Interviewer: The target is the YozE SAM-like domain-containing protein from Clostridium.

Target sequence: MNRIILVDEKTTFRQWIVKSYLDNNPRGDLARDVLKDVNFPNTHDYSEMVDYLRYKKACKEAMDVFRSSYRTFAKLKGLD

Starting nanobody, numbered sequentially: QVQLQESGGGLVQPGGSLRLSCSASGSTSGIVLMGWYRQALGKQRELVANIFISGQIDYIDSVKGRFTISRDNAKNMVYLQMNSLKPEDTAVYFCNAVSLNLSENVDITYYWGQGTQVTVSS

The two are predicted to dock like this:
Amino acid sequence: MNRIILVDEKTTFRQWIVKSYLDNNPRGDLARDVLKDVNFPNTHDYSEMVDYLRYKKACKEAMDVFRSSYRTFAKLKGLD
Amino acid sequence: QVQLQESGGGLVQPGGSLRLSCSASGSTSGIVLMGWYRQALGKQRELVANIFISGQIDYIDSVKGRFTISRDNAKNMVYLQMNSLKPEDTAVYFCNAVSLNLSENVDITYYWGQGTQVTVSS
């Protein structure tokens, strides 16, 4: 079974995560928070997004959801 | 493109009520979220309430139980009923709409109204 890369390399995490805005789970909660936040970084830089979330004083749970969601996103982009 | 027009602001005494209205016109089919933000003098604009196309609603803690957001999808209207108003609710209130285009590349567009002043003062 051959799997293709499911996320275009130009797609940012912000663009990818907002697709989950209807999900009833922690990833969906993050998606809705991102969708509500016009200032969330539209970047390929993981550290920039972490710095932003820390600046906004995201709780431990929100940060954990971000990190796990980012791992899924990176896997789907085929990032080694 | 989407145009937003607010109405219903004004001056009211503490404990009073106001109802804000926002109409959306233009290319509205992509709107997935509408809501209200407010900006007090010298402060950053903050979310007050929003309503997703799914019907899910969020409020900031300071307005829960006092403010109610509602939406008339047939008329592309969103409303904010504000009861038990306090001086700290004084701000310019902005209608917001978020449009999401899920074609080849995700495109998120934020639209804002011009704002309506709400002043709560004795």

Designer: All the structures and binding changes here come from computation, not measurement.

Interviewer: The first candidate is L33G. The binder's Leu33, in CDR1, rests against the target's Leu35 and Lys36. Is predicted binding better or worse than the starting baseline?

Designer: Neither; about the same, so the baseline stays. Glycine makes no lasting contact, but the binder's Phe52 now reaches Lys36, which may make up for the lost side chain.

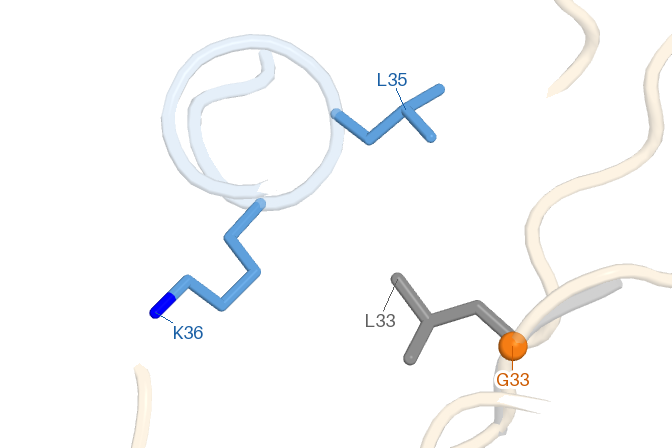
L33G beside target Leu35 and Lys36, with the old side chain gray, the new residue orange and the target's residues blue. Only one of the repeated predictions is pictured each time, with dashes for its possible hydrogen bonds; the description keeps to bonds found in a majority of the models.

Interviewer: In CDR3, Tyr110 hydrogen-bonds to the target's Arg14 and Leu35 backbone, and leans on Val38. What's the verdict on Y110E?

Designer: Unfavorable: much weaker predicted binding. No reliable bound structure emerges. Glutamate might seem a good partner for arginine, but it probably cannot replace a ring that covers a hydrophobic surface while placing a hydroxyl for hydrogen bonding.

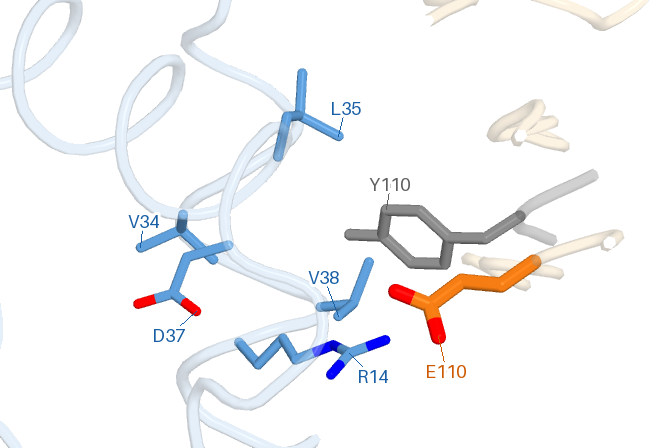
Y110E with target Arg14, Val34, Leu35, Asp37 and Val38.

Interviewer: Val32 in CDR1 sits against the target's Tyr21, which Ile53 in CDR2 only grazes. How would you characterise V32L with I53L?

Designer: Predicted binding is impaired. Leu32 still meets Tyr21, while Leu53 loses touch with the target. Both mutations keep the hydrophobic character, so shape may be the issue, though I can't say at which position.

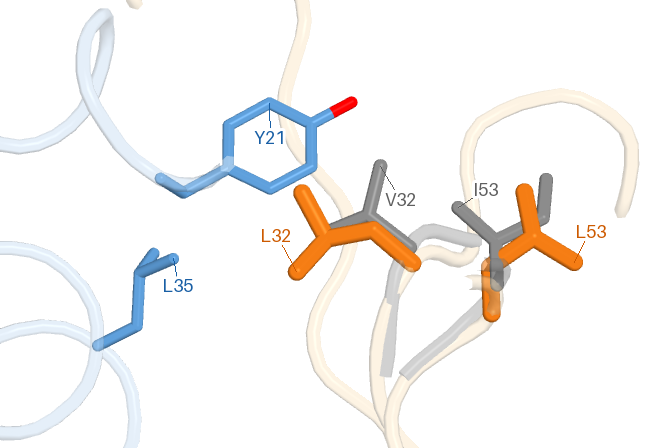
V32L and I53L near target Tyr21 and Leu35.

Interviewer: V32R alone puts a long, charged side chain at that Tyr21 contact. Does it retain, exceed or fall short of the baseline's binding?

Designer: It falls short in the prediction. Arg32 lies against Tyr21 and hydrogen-bonds to it. The binder's Leu100 also reaches target Leu35, and its Asn105 hydrogen-bonds to target Thr11. These added contacts don't explain the loss; perhaps the site prefers something compact.

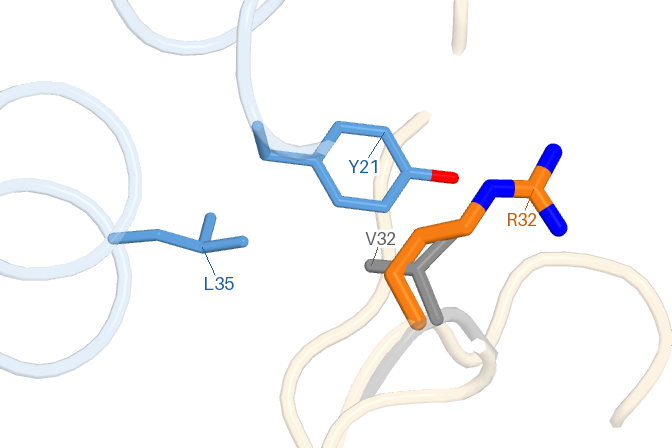
V32R near target Tyr21 and Leu35.

Interviewer: Next is G30N with V106S. Gly30 in CDR1 has no stable contact. Val106 in CDR3 touches the target's Gln15 and Lys19, and its backbone hydrogen-bonds to Gln15. Better or worse?

Designer: About the same in the model, so neither mutation is kept. Asn30 doesn't engage the target. Ser106 touches both of valine's partners and hydrogen-bonds to the Gln15 backbone, while the binder's Tyr110 loses its bond to Arg14. This polar patch seems to tolerate a small polar residue.

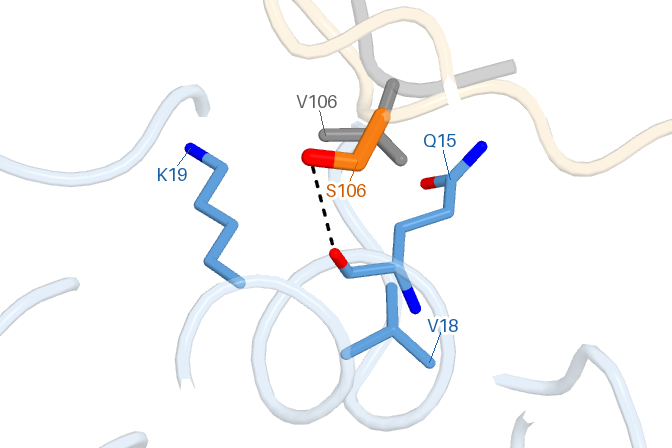
V106S with target Gln15, Val18 and Lys19.

Interviewer: Now G30N, again at that non-contacting glycine, comes with Q56I. Gln56 in CDR2 just brushes the target's Arg32. What's the verdict?

Designer: Favorable: stronger predicted binding, and both mutations enter the baseline. Ile56 settles against Arg32, plausibly along the hydrocarbon stretch of the arginine. Asn30 still has no stable partner, so Q56I is the likelier cause, although it isn't tested alone.

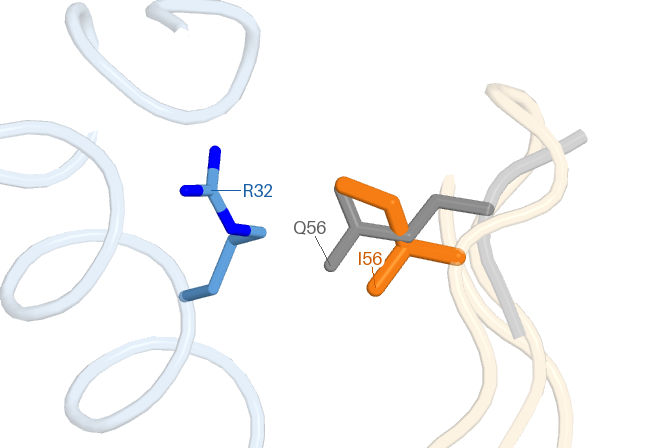
Q56I beside target Arg32.

Interviewer: What about I53D with E104G? Ile53 skims the target's Tyr21, and Glu104 in CDR3 has no lasting contact.

Designer: Predicted binding improves, and this pair joins the baseline too. Asp53 both touches and hydrogen-bonds to Tyr21, and the binder's Phe52 gains contact with Tyr21 and Lys36. A short carboxylate is a natural partner for a tyrosine hydroxyl. Gly104 makes no stable contact, but it changes the loop's charge and flexibility and could share the credit.

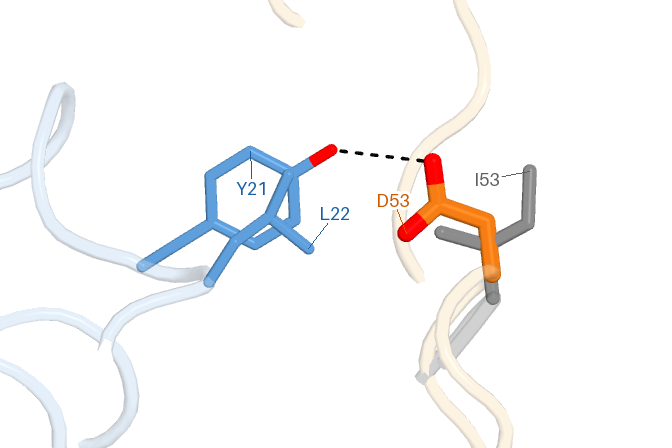
I53D near target Tyr21 and Leu22.

Interviewer: D53R swaps that aspartate, with its hydrogen bond to Tyr21, for arginine. Does it retain, exceed or fall short?

Designer: It is predicted to fall short. Arg53 finds no stable partner, and the binder's Phe52 loses Lys36. Arginine is longer and oppositely charged, so it presumably cannot meet the tyrosine as aspartate does. This single mutation supports a real role for Asp53.

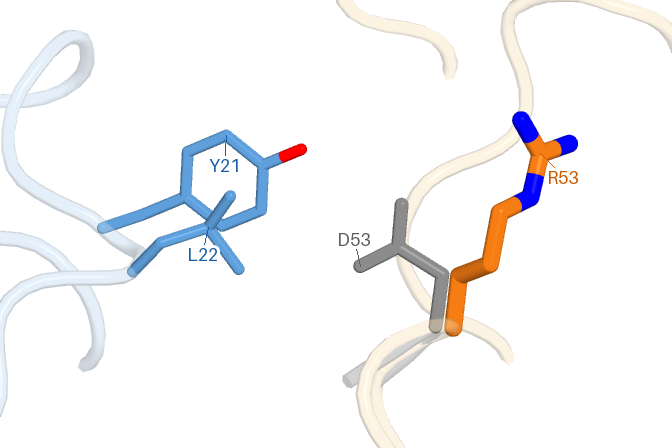
D53R near target Tyr21 and Leu22.

Interviewer: Take L33I with Y110L. Leu33 now touches the target's Lys36, and Tyr110 holds Arg14, the Leu35 backbone and Val38. Better or worse than the baseline?

Designer: Far worse in the prediction, with no trustworthy placement of the binder. I suspect Y110L, since leucine has no hydroxyl and position 33 has already tolerated glycine, but isoleucine's branching could also interfere.

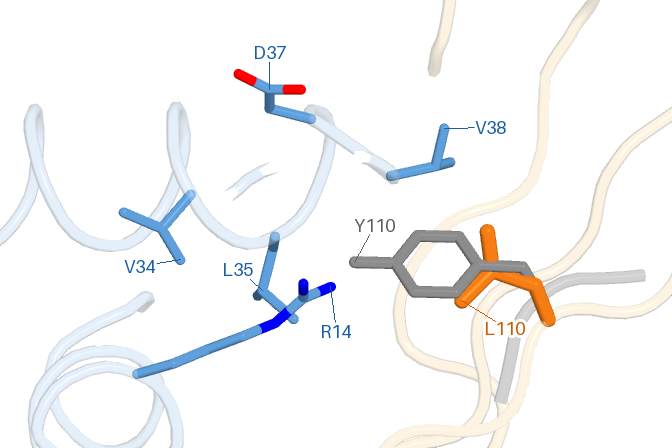
Y110L with target Arg14, Val34, Leu35, Asp37 and Val38.

Interviewer: Val98 in CDR3 makes only glancing contact with the target's Leu35. What's the verdict on V98W?

Designer: Unfavorable: expected binding is far weaker, and the model can't settle on a complex. A light contact needn't mean there is spare room. Tryptophan probably crowds the target or the binder's own neighboring residues.

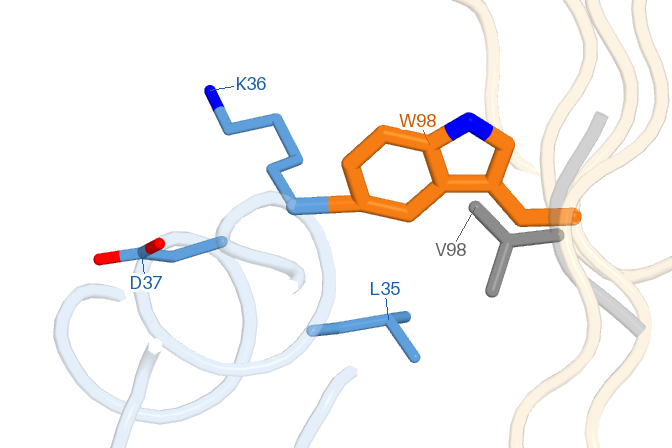
V98W near target Leu35, Lys36 and Asp37.

Interviewer: Val32 and CDR3's Leu100 both lie against the target's Tyr21. Characterise V32Y with L100I.

Designer: Predicted binding is severely impaired, and the binder's position becomes uncertain. A bulky ring and a shifted branch point may spoil the fit around Tyr21. The mutations can't be separated, though the result agrees with position 32 preferring a small residue.

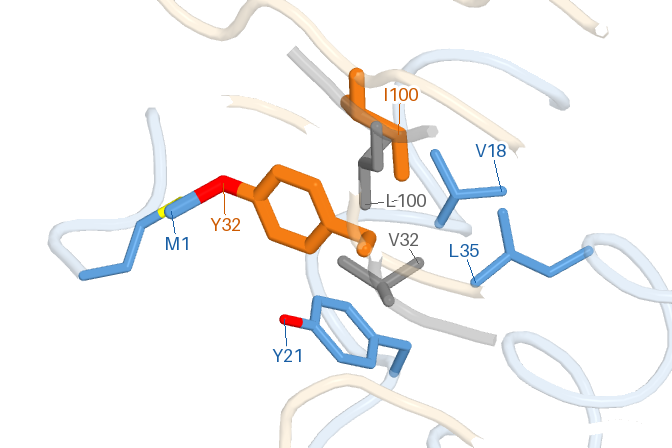
V32Y and L100I with target Met1, Val18, Tyr21 and Leu35.

Interviewer: Then V32M with I108M. Val32 contacts the target's Tyr21, and Ile108 in CDR3 contacts Val18. Does this candidate keep up with the baseline?

Designer: It falls far short in the model. Met32 keeps Tyr21, and Met108 spreads over Arg14, Val18 and Leu35. However, the binder's Phe52 loses Lys36, and its Asp53 no longer nestles against Tyr21. The longer side chains may nudge CDR2 out of place, so touching more residues locally is no guarantee of a better fit.

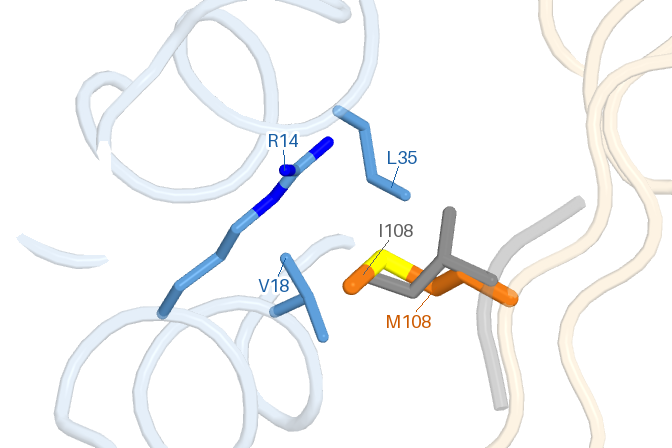
I108M with target Arg14, Val18 and Leu35.

Interviewer: Phe52 in CDR2 spans the target's Tyr21, Arg32 and Lys36, while Val98 just reaches Leu35. Would F52E with V98W bind better or worse?

Designer: Far worse, by prediction, with no dependable bound arrangement. Glutamate gives up a broad aromatic surface, but V98W is already very damaging alone, so this says little about position 52.

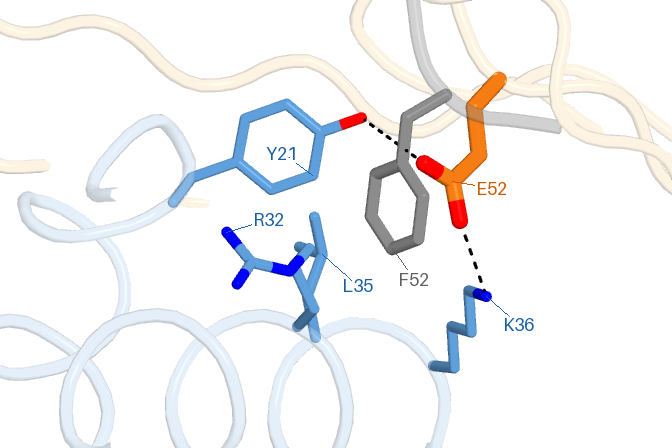
F52E with target Tyr21, Arg32, Leu35 and Lys36.

Interviewer: L33M changes the leucine beside the target's Lys36, and Y110L changes the tyrosine contacting Arg14, Leu35 and Val38. Your verdict on the pair?

Designer: Unfavorable: much weaker modelled binding. Met33 keeps Lys36, and the binder's framework Leu47 also reaches it. Leu110 keeps Val38 but forms neither of tyrosine's hydrogen bonds. Every candidate replacing Tyr110 has fared badly, which suggests it needs both the ring and the hydroxyl.

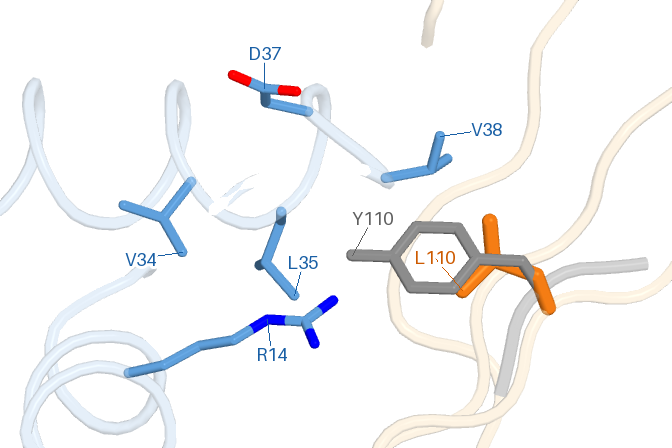
Y110L beside target Arg14, Val34, Leu35, Asp37 and Val38.

Interviewer: Asn50 in CDR2 rests against the target's Lys36. How would you characterise N50D?

Designer: Predicted binding improves, making this the new baseline. Asp50 forms a salt bridge with Lys36, alongside the one from the binder's Asp58, and Val98 sits more firmly against target Leu35. Aspartate is nearly the same shape as asparagine, so it likely adds attraction to the lysine without disturbing the fit.

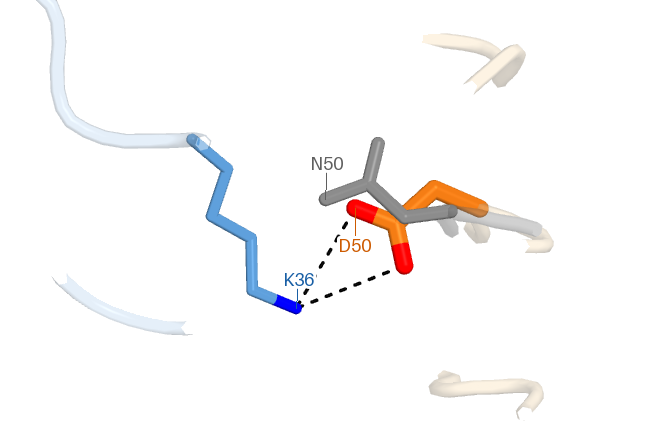
N50D beside target Lys36.

Interviewer: Phe52 now touches the target's Tyr21 and Arg32, and Leu100 touches Tyr21 and Leu35. Does F52Q with L100Y retain, exceed or fall short?

Designer: It is expected to fall far short, and no convincing complex forms. Losing the ring at 52 may remove useful packing, while adding one at 100 may crowd Tyr21. Either could be responsible.

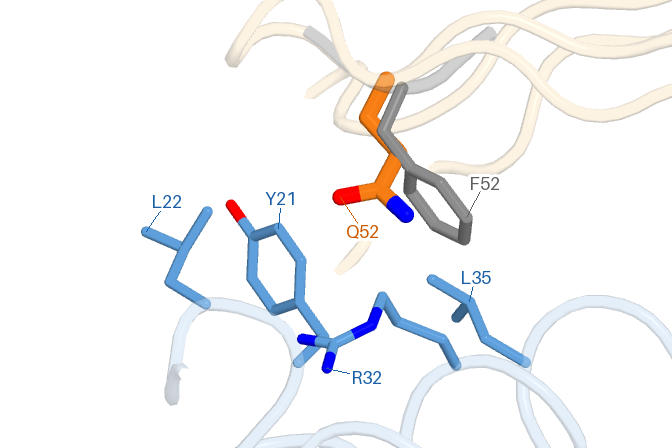
F52Q with target Tyr21, Leu22, Arg32 and Leu35.

Interviewer: In CDR3, Leu102 grazes the target's Lys19, and Val106 rests on Gln15. Better or worse with L102P and V106L?

Designer: Worse in the prediction. Pro102 has no stable contact, Leu106 reaches both Gln15 and Lys19, and the binder's Phe52 picks up Leu35. The contacts don't clearly account for the decline. Proline may constrain the loop awkwardly, or leucine may be too large.

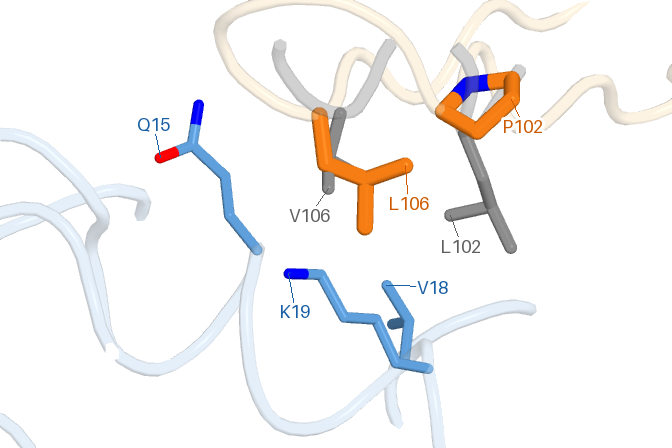
V106L and L102P near target Gln15, Val18 and Lys19.

Interviewer: Asp53 touches and hydrogen-bonds to the target's Tyr21, and Ile108 covers Val18 and Leu35. What's the verdict on D53A with I108E?

Designer: Unfavorable: far weaker predicted binding. Ala53 lets go of Tyr21. Glu108 forms a salt bridge with Arg14 and keeps Leu35 but loses Val18, while the binder's Phe52 gains Leu35. The new charge pair apparently cannot repay a lost hydrogen bond and the cost of putting a charge on a hydrophobic patch.

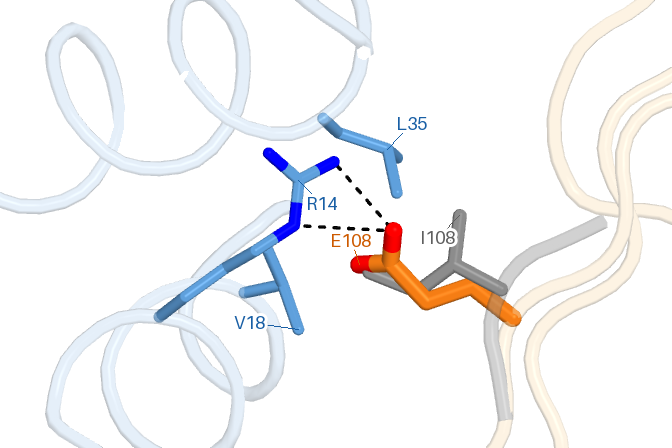
I108E with target Arg14, Val18 and Leu35.

Interviewer: Which design comes out best overall?

Designer: The one carrying G30N, N50D, I53D, Q56I and E104G. It is predicted to bind far better than the starting nanobody, with moderate confidence in the modelled interface.

Final sequence: QVQLQESGGGLVQPGGSLRLSCSASGSTSNIVLMGWYRQALGKQRELVADIFDSGIIDYIDSVKGRFTISRDNAKNMVYLQMNSLKPEDTAVYFCNAVSLNLSGNVDITYYWGQGTQVTVSS

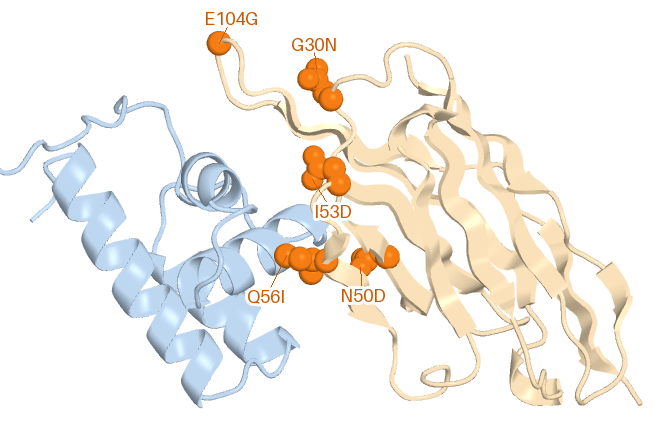
The final complex, with the target pale blue, the binder pale orange and side chains that differ from the start as orange spheres.

Interviewer: So what does this target want from a binder?

Designer: The predictions favor a close-fitting hydrophobic core with well-placed polar partners around it. On the binder, Val32, Phe52 and Leu100 surround the target's Tyr21, while Val98, Leu100 and Ile108 cover its Leu35, with Ile108 also on Val18. Tyr110 appears to be an anchor, hydrogen-bonding to Arg14 and the Leu35 backbone while resting on Val38.

In CDR2, they favor aspartates at 50 and 58 facing the target's Lys36, aspartate at 53 for its Tyr21, and isoleucine at 56 beside Phe52 against its Arg32. Binder position 33 tolerates glycine, and 106 seems to accept serine.

They argue against larger residues at 32 or 98, and against replacing Tyr110 or Asp53. Changes at 52, 100 and 108 also look risky, though those appear only in pairs. A new charge looks most useful where it meets a partner without giving up hydrophobic packing.